The target was an RsiG-like domain-containing protein from Actinomycetota.

Target sequence: MIRDLQRVLEPSYVGGLADASIEQIRAMRAECAELENGTSFVRRLAQGRLDLLGEEATRRADGAGGNLGELVSGLADLMSEGMRAAGSGRLNQQLDPPEAVVGPLTAALDARVGPSVIMAVAELGDDELSAARQALQDFEEELSSARRSLHRAIDVLNAELARRIALGESSASPS

Starting minibinder sequence: MKDEELLKLFKKEKKELEEEIKELEDYLKDLKDSNDPDPYDKDDAYYQLYLLEFDYKIVTVDKDEVKKKINQ

Predicted structure:
Amino acid sequence: MIRDLQRVLEPSYVGGLADASIEQIRAMRAECAELENGTSFVRRLAQGRLDLLGEEATRRADGAGGNLGELVSGLADLMSEGMRAAGSGRLNQQLDPPEAVVGPLTAALDARVGPSVIMAVAELGDDELSAARQALQDFEEELSSARRSLHRAIDVLNAELARRIALGESSASPS
Amino acid sequence: MKDEELLKLFKKEKKELEEEIKELEDYLKDLKDSNDPDPYDKDDAYYQLYLLEFDYKIVTVDKDEVKKKINQ
């Protein structure tokens, strides 16, 4: 997974498109779209964990700490709904996020701040809470940056496909 | 693959894309009806709709080209 994302994010990935066949460009676009779907899914999971940690931090700053029952209830709701990805939408990135992408990215998310830390958020010390928030913020930014780069690559690939179709080149059979 | 089999494949792919687009449009409609829609879901759903609509245009072109070849 990470190798596939790293490869696609290299500036050279879309280099030399003039020499690529339409079939190669379609395959590259399909790969980028799959990576974007999985990246966006895990990005939303990270954002959900950030929201929960942020609510606890706000509660402590207001001097109302110790409302464990409400926080745990909110956590249980989010965890039962697939870590925010299925929060308000029934179509969790359209029901079928690609497991080959989501699995490794979720493992990376869990390595930063996993479910056991989230479930015990009220018991974290202030320094531990701050460190967990920073780790998730850094990870979310990594995914947001990757997402933006994937969008740029897709735009380049779409533009080239549209150009070739306008010139009368066939998108052709998959064979 | 024979042109007639390829036409059948593209027709199938086009129909599948129509179904996916409809599902996503219905999802976006449900978000509009919500008083408190999740903005992350909305942004990602609009991007997926963009990808599906582009795919739909491409497969439509592919289908039409194969149909022309069969009719010649």
């Amino acid at each position: 997974m990470i190798r596939d994302l790293q490869r696609v994010l290299e500036p050279s990935y879309v280099g030399g498109l003039a020499d690529a066949s339409i079939e190669q460009i379609r395959a590259m676009r399909a790969e980028c779209a799959e990576l974007e779907n999985g990246t966006s899914f895990v990005r939303r999971l990270a954002q959900g964990r950030l929201d929960l940690l942020g609510e606890e931090a706000t509660r402590r700053a207001d001097g109302a700490g110790g409302n464990l029952g409400e926080l745990v209830s909110g956590l249980a709701d989010l965890m039962s709904e697939g870590m925010r990805a299925a929060g308000s939408g029934r179509l969790n990135q359209q029901l079928d996020p690609p497991e080959a992408v989501v699995g490794p990215l979720t493992a990376a998310l869990d390595a930063r701040v996993g479910p056991s830390v989230i479930m015990a958020v009220a018991e974290l010390g202030d320094d531990e809470l701050s460190a967990a928030r920073q780790a998730l913020q850094d990870f979310e930014e990594e995914l947001s940056s990757a997402r933006r780069s994937l969008h740029r690559a897709i735009d380049v690939l779409n533009a080239e496909l549209a150009r070739r179709i306008a010139l009368g080149e066939s998108s052709a059979s998959p064979s | 693959m024979k042109d007639e089999e390829l036409l059948k494949l593209f027709k199938k792919e086009k129909k599948e894309l129509e179904e996916e687009i409809k599902e996503l449009e219905d999802y976006l409609k449900d978000l509009k009806d919500s008083n408190d829609p999740d903005p992350y879901d909305k942004d990602d759903a609009y991007y997926q709709l963009y990808l599906l609509e582009f795919d739909y245009k491409i497969v439509t072109v592919d289908k039409d080209e194969v149909k022309k070849k069969i009719n010649q």

All structures and binding effects here are computed estimates, and would need confirming by experiment.

## Mutant 1: Asp41Leu

The binder bearing Asp41Leu was predicted to stick to the target better than the starting design. Asp41, on the binder's second helix, had formed a salt bridge with target Arg44. Leucine packed against that arginine instead, whose long aliphatic stem can suit a hydrophobic neighbour.

The binder also shifted. Its Glu23 now lay against target Leu91, its Leu52 packed against target Arg90, and its Asp55 paired with the same arginine. Binder Asp43 lost its salt bridge to target Arg147, while binder Asp44 and Leu51 lost their packing with target Arg44 and Ile154, respectively. The gain may therefore have come from the new seating as much as from the leucine's own contact. This became the best design so far.

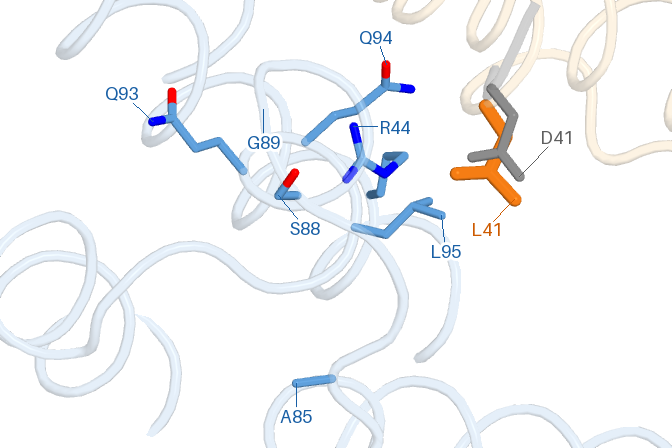
Asp41Leu near target Arg44, Gln94 and Leu95, with the old side chain gray, the new one orange and the target's residues blue. Dashes in these pictures mark polar contacts in a single prediction; only those that persist from model to model count as bonds in the text.

## Mutant 2: Ile58Asn

With Ile58Asn present, the binder's modelled hold on the target loosened sharply. Binder Ile58, further along the second helix, had rested against target Ile165, and the mutant could not be placed reliably on the target at all. A polar amide is a poor partner for isoleucine, so the likely cause was the loss of hydrophobic packing. Ile58 stayed.

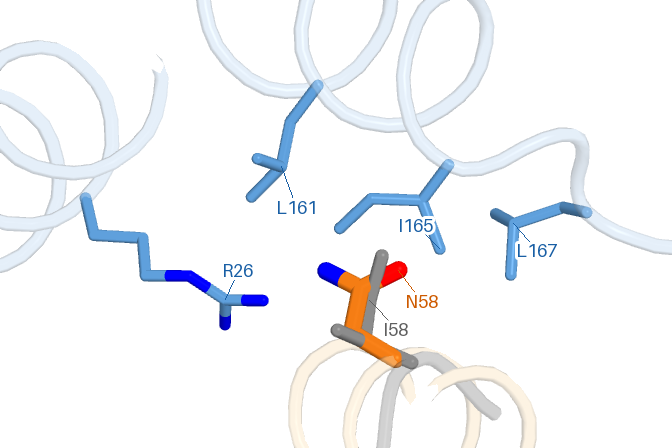
Ile58Asn, overlaid on the earlier design's pose, with target Arg26, Leu161 and Ile165.

## Mutant 3: Glu23Asp

Upon Glu23Asp, the complex was predicted to form about as readily as with the best design so far. Glu23, on the binder's first helix, had packed against target Leu91, which the shorter aspartate only grazed. That contact apparently contributed little. The edit was not kept.

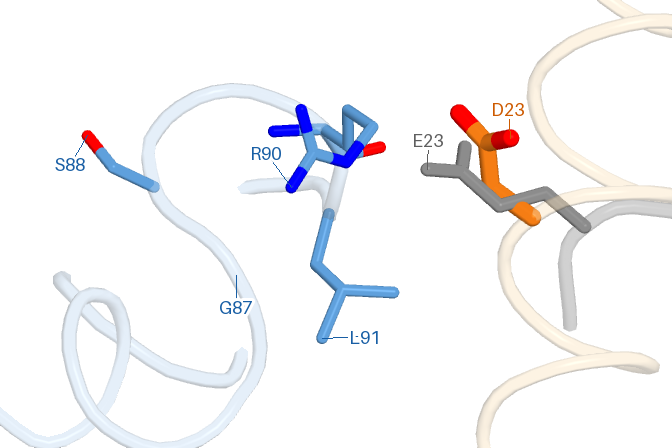
Glu23Asp near target Ser88, Arg90 and Leu91.

## Mutant 4: Leu52Glu

Given Leu52Glu, the expected binding was greatly diminished. Leu52, in the binder's second helix, had packed against target Arg90. Glutamate might have paired with that arginine, but no dependable binding arrangement emerged. Perhaps the site needed nonpolar surface, or the added charge sat badly one turn from the binder's own Asp55. The leucine was retained.

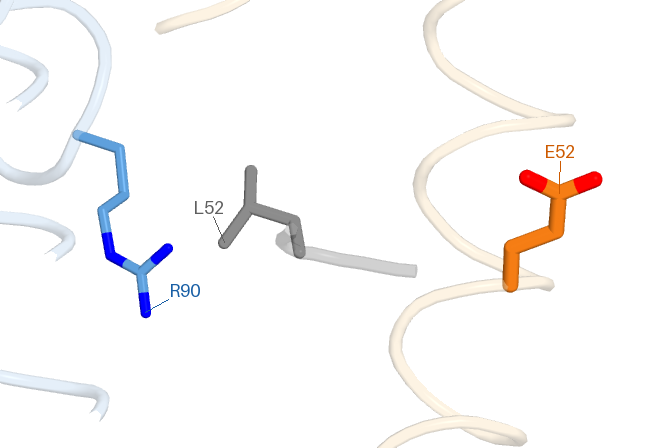
Leu52Glu, superimposed on the earlier design's pose, with target Arg90.

## Mutant 5: Asp62Trp

The computed outcome of Asp62Trp for engagement of the target was a large loss. Asp62, toward the far end of the binder's second helix, had made a salt bridge with target Arg26. With tryptophan there, the binder's placement became uncertain. Losing the charge pair was a plausible cause, though the bulky ring may also have been hard to accommodate. The edit was dropped.

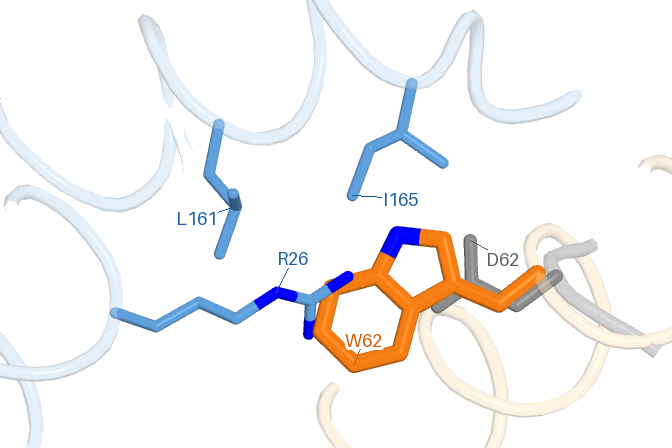
Asp62Trp, overlaid on the earlier design's pose, with target Arg26, Leu161 and Ile165.

## Mutant 6: Lys57Gly

Judged against the best design so far, the Lys57Gly mutant's predicted hold was much looser. Binder Lys57 had made no consistent contact with the target, so lost contacts could not explain why the mutant had no well-defined docking position. Glycine favors helices poorly, and may have destabilized the stretch carrying binder Phe54 and Ile58. Lys57 remained.

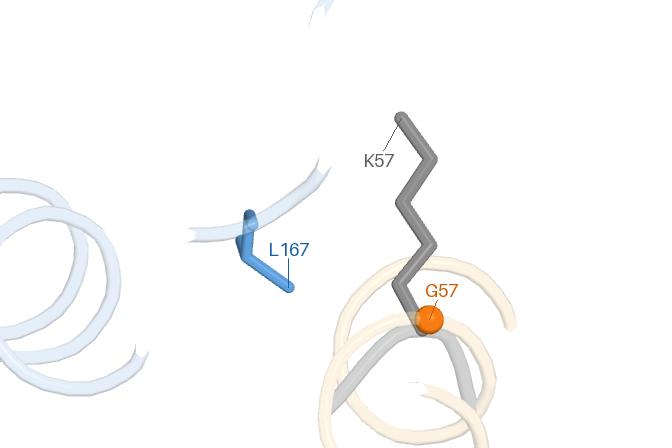
Lys57Gly, set on the earlier design's pose, with target Leu167.

## Mutant 7: Phe54Tyr

The binder bearing Phe54Tyr was predicted to stick far worse than the best design so far. Phe54, on the second helix, had packed against target Asn158 and Leu161. Tyrosine stayed against Asn158 and formed a hydrogen bond to its backbone, but lost the contact with Leu161. The new bond evidently did not compensate, perhaps because the site favored a wholly nonpolar ring. Phenylalanine was kept.

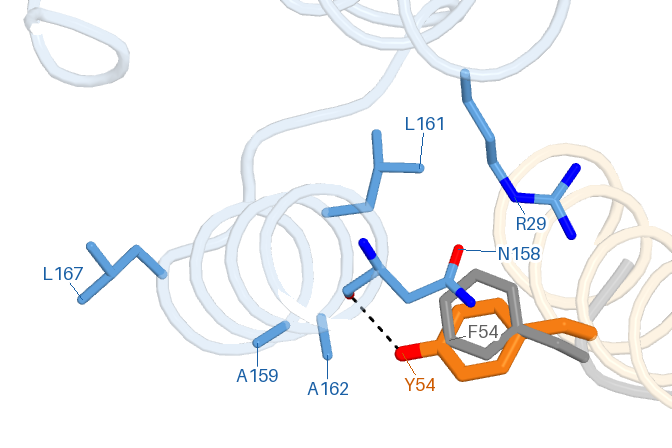
Phe54Tyr among target Asn158, Leu161 and Ala162.

## Mutant 8: Asp62Glu

With Asp62Glu present, the modelled hold on the target tightened. Like the aspartate, binder Glu62 formed a salt bridge with target Arg26, but it also packed against target Ile165. The extra methylene seemed to add reach and nonpolar contact while preserving the charge that tryptophan had removed. Asp41Leu/Asp62Glu became the best design so far.

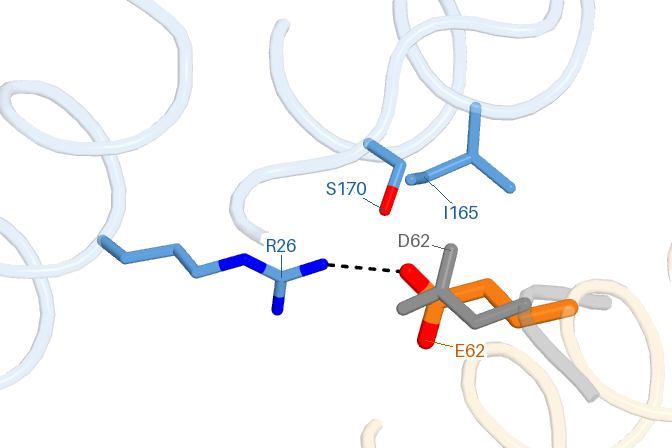
Asp62Glu with target Arg26, Ile165 and Ser170.

## Mutant 9: Asp55Tyr

Upon Asp55Tyr, the complex was predicted to form much less readily. Asp55, on the binder's second helix, had made salt bridges with target Arg29 and Arg90, and the mutant yielded no trustworthy model of the complex. A large neutral ring probably could not replace a compact carboxylate between these positive charges. Asp55 stayed.

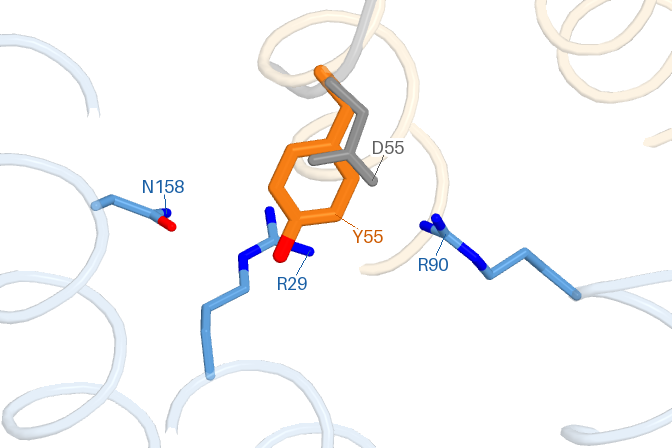
Asp55Tyr, superimposed on the earlier design's pose, with target Arg29, Arg90 and Asn158.

## Mutant 10: Leu9Met

Given Leu9Met, the expected binding was essentially unaltered. Neither side chain at this position, early in the binder's first helix, touched the target consistently. Both are hydrophobic and comfortable in helices, so the exchange probably disturbed little. It was not carried forward.

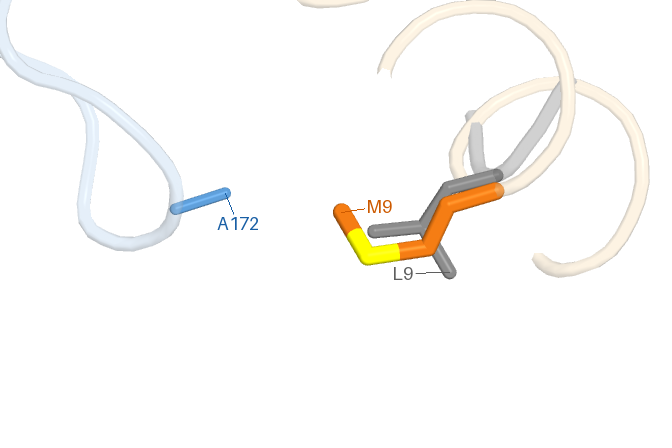
Leu9Met near target Ala172.

## Mutant 11: Phe54His

For engagement of the target, the computed outcome of Phe54His was a heavy loss. In the best design so far, binder Phe54 lay against target Asn158 and Ala162. With histidine, the binder could no longer be positioned with any certainty. Histidine is smaller than phenylalanine and tyrosine larger, but both bring polar atoms, which suggested that the ring's hydrophobicity mattered. Phe54 was again retained.

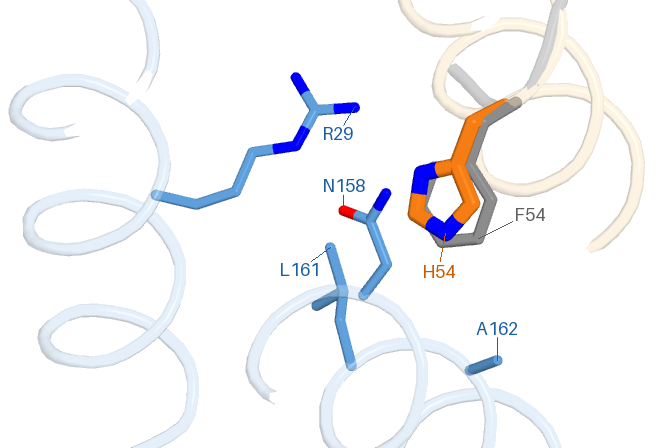
Phe54His, overlaid on the earlier design's pose, with target Asn158, Leu161 and Ala162.

## Mutant 12: Tyr47Ser

Compared with the best design so far, the Tyr47Ser mutant had a far looser predicted hold. Tyr47, on the binder's second helix, had spread across target Glu36, His151 and Ile154. Serine gave up that packing and made a hydrogen bond to target Arg147.

Nearby, binder Asp43 gained salt bridges with target Arg43 and Arg147, and binder Leu51 regained contact with target Ile154, while binder Gln48 lost its hydrogen bond to target Glu36. The new contacts apparently could not make up for the surface a broad ring had covered. The edit was discarded.

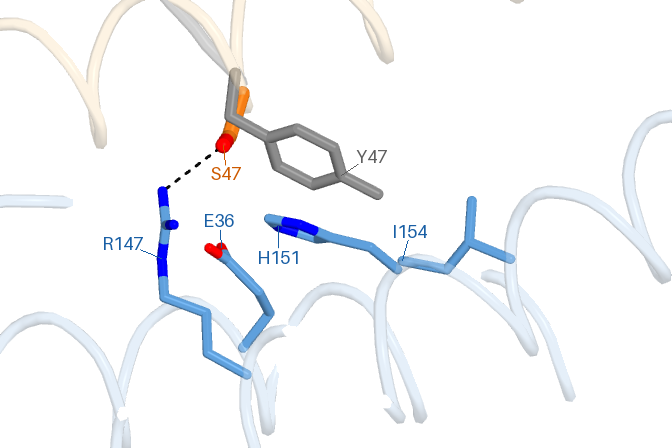
Tyr47Ser with target Glu36, Arg147, His151 and Ile154.

## Mutant 13: Glu62Gly

The binder bearing Glu62Gly was predicted to stick much worse than the best design so far. Glycine removed the side chain that had paired with target Arg26 and packed against target Ile165, and the mutant had no reliable placement. It may also have weakened the helix. However, both uncharged residues tried here had fared badly, which pointed to a need for the carboxylate. Glu62 stayed.

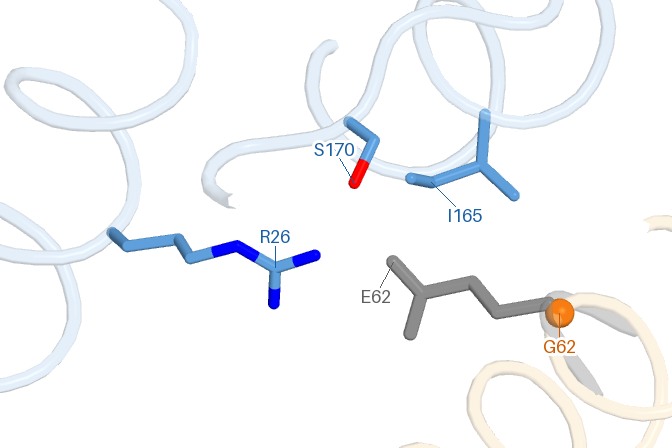
Glu62Gly, set on the earlier design's pose, with target Arg26, Ile165 and Ser170.

## Mutant 14: Glu23Trp

With Glu23Trp present, the modelled grip on the target held about steady. Tryptophan kept the glutamate's contact with target Leu91 and extended to target Leu95. Binder Glu20 also came against target Arg90, but binder Tyr27 lost its packing with Leu91. The larger ring may simply have redistributed contact along the first helix. The edit was not adopted.

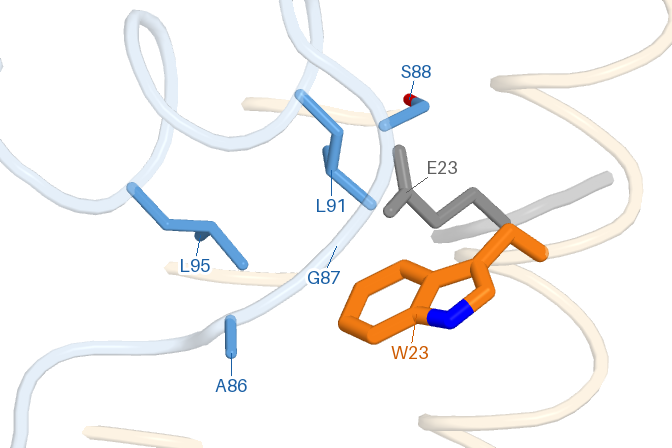
Glu23Trp near target Ser88, Leu91 and Leu95.

## Mutant 15: Glu23Ala

Upon Glu23Ala, the complex was predicted to form about as readily as with the best design so far. Alanine made only glancing contact with target Leu91, where glutamate had packed, and binder Gln48 gained a contact with target Gln94. With acidic, bulky and small side chains all faring alike, binder position 23 seemed to bear little of the load. Glu23 remained.

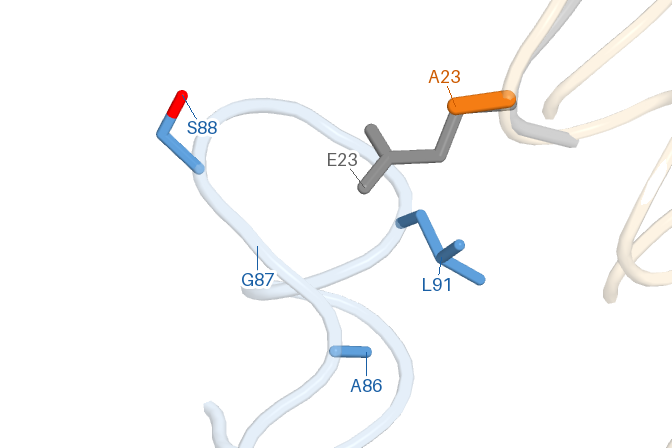
Glu23Ala near target Gly87, Ser88 and Leu91.

## Mutant 16: Tyr27Phe

Given Tyr27Phe, the expected binding was improved. Both rings, on the binder's first helix, packed against target Leu91 and Leu95. Elsewhere, binder Glu20 gained a hydrogen bond to target Gln94, and binder Ala45 came against Leu95. Removing the hydroxyl plausibly suited these leucines and let the surrounding residues settle closer. The edit was kept.

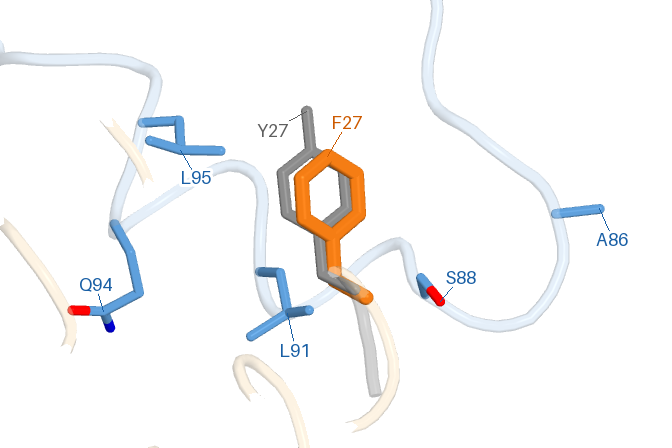
Tyr27Phe with target Leu91, Gln94 and Leu95.

## The final design

The best design overall was Tyr27Phe/Asp41Leu/Asp62Glu, predicted to bind far better than the start and with a well-defined modelled interface.

Final sequence: MKDEELLKLFKKEKKELEEEIKELEDFLKDLKDSNDPDPYLKDDAYYQLYLLEFDYKIVTVEKDEVKKKINQ

Its second helix supplied most of the interface. On its first helix, Glu23 now formed a salt bridge with target Arg90, and Leu6, Leu9 and Phe10 rested against target Pro174.

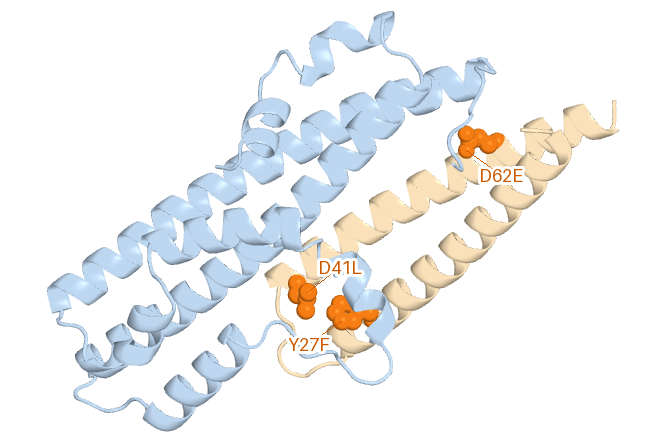
The whole final complex, with the target pale blue, the binder pale orange and the side chains changed by Tyr27Phe/Asp41Leu/Asp62Glu as orange spheres.

## What this target wants from a binder

The predictions favored a helix that combined acidic and hydrophobic side chains. Binder position 55 did best with aspartate facing target Arg29, and position 62 with glutamate, which reached both target Arg26 and Ile165. Binder Asp44 also paired with target Arg44 and Arg147, though it was never varied. Not every arginine called for an acid: leucine was preferred to aspartate at binder position 41 and to glutamate at 52.

For packing, the predictions favored binder Tyr47 across target Glu36, His151 and Ile154, Phe54 against target Asn158 and Ala162, and Ile58 against target Ile165. From the first helix, Phe27 was preferred to tyrosine against target Leu91 and Leu95. Binder position 23 tolerated varied side chains, and position 9 accepted methionine.

The predictions argued against polar replacements at binder positions 54 and 58, a small side chain at 47, removal of the acids at 55 and 62, and glycine in the second helix, even at a position with no consistent target contact.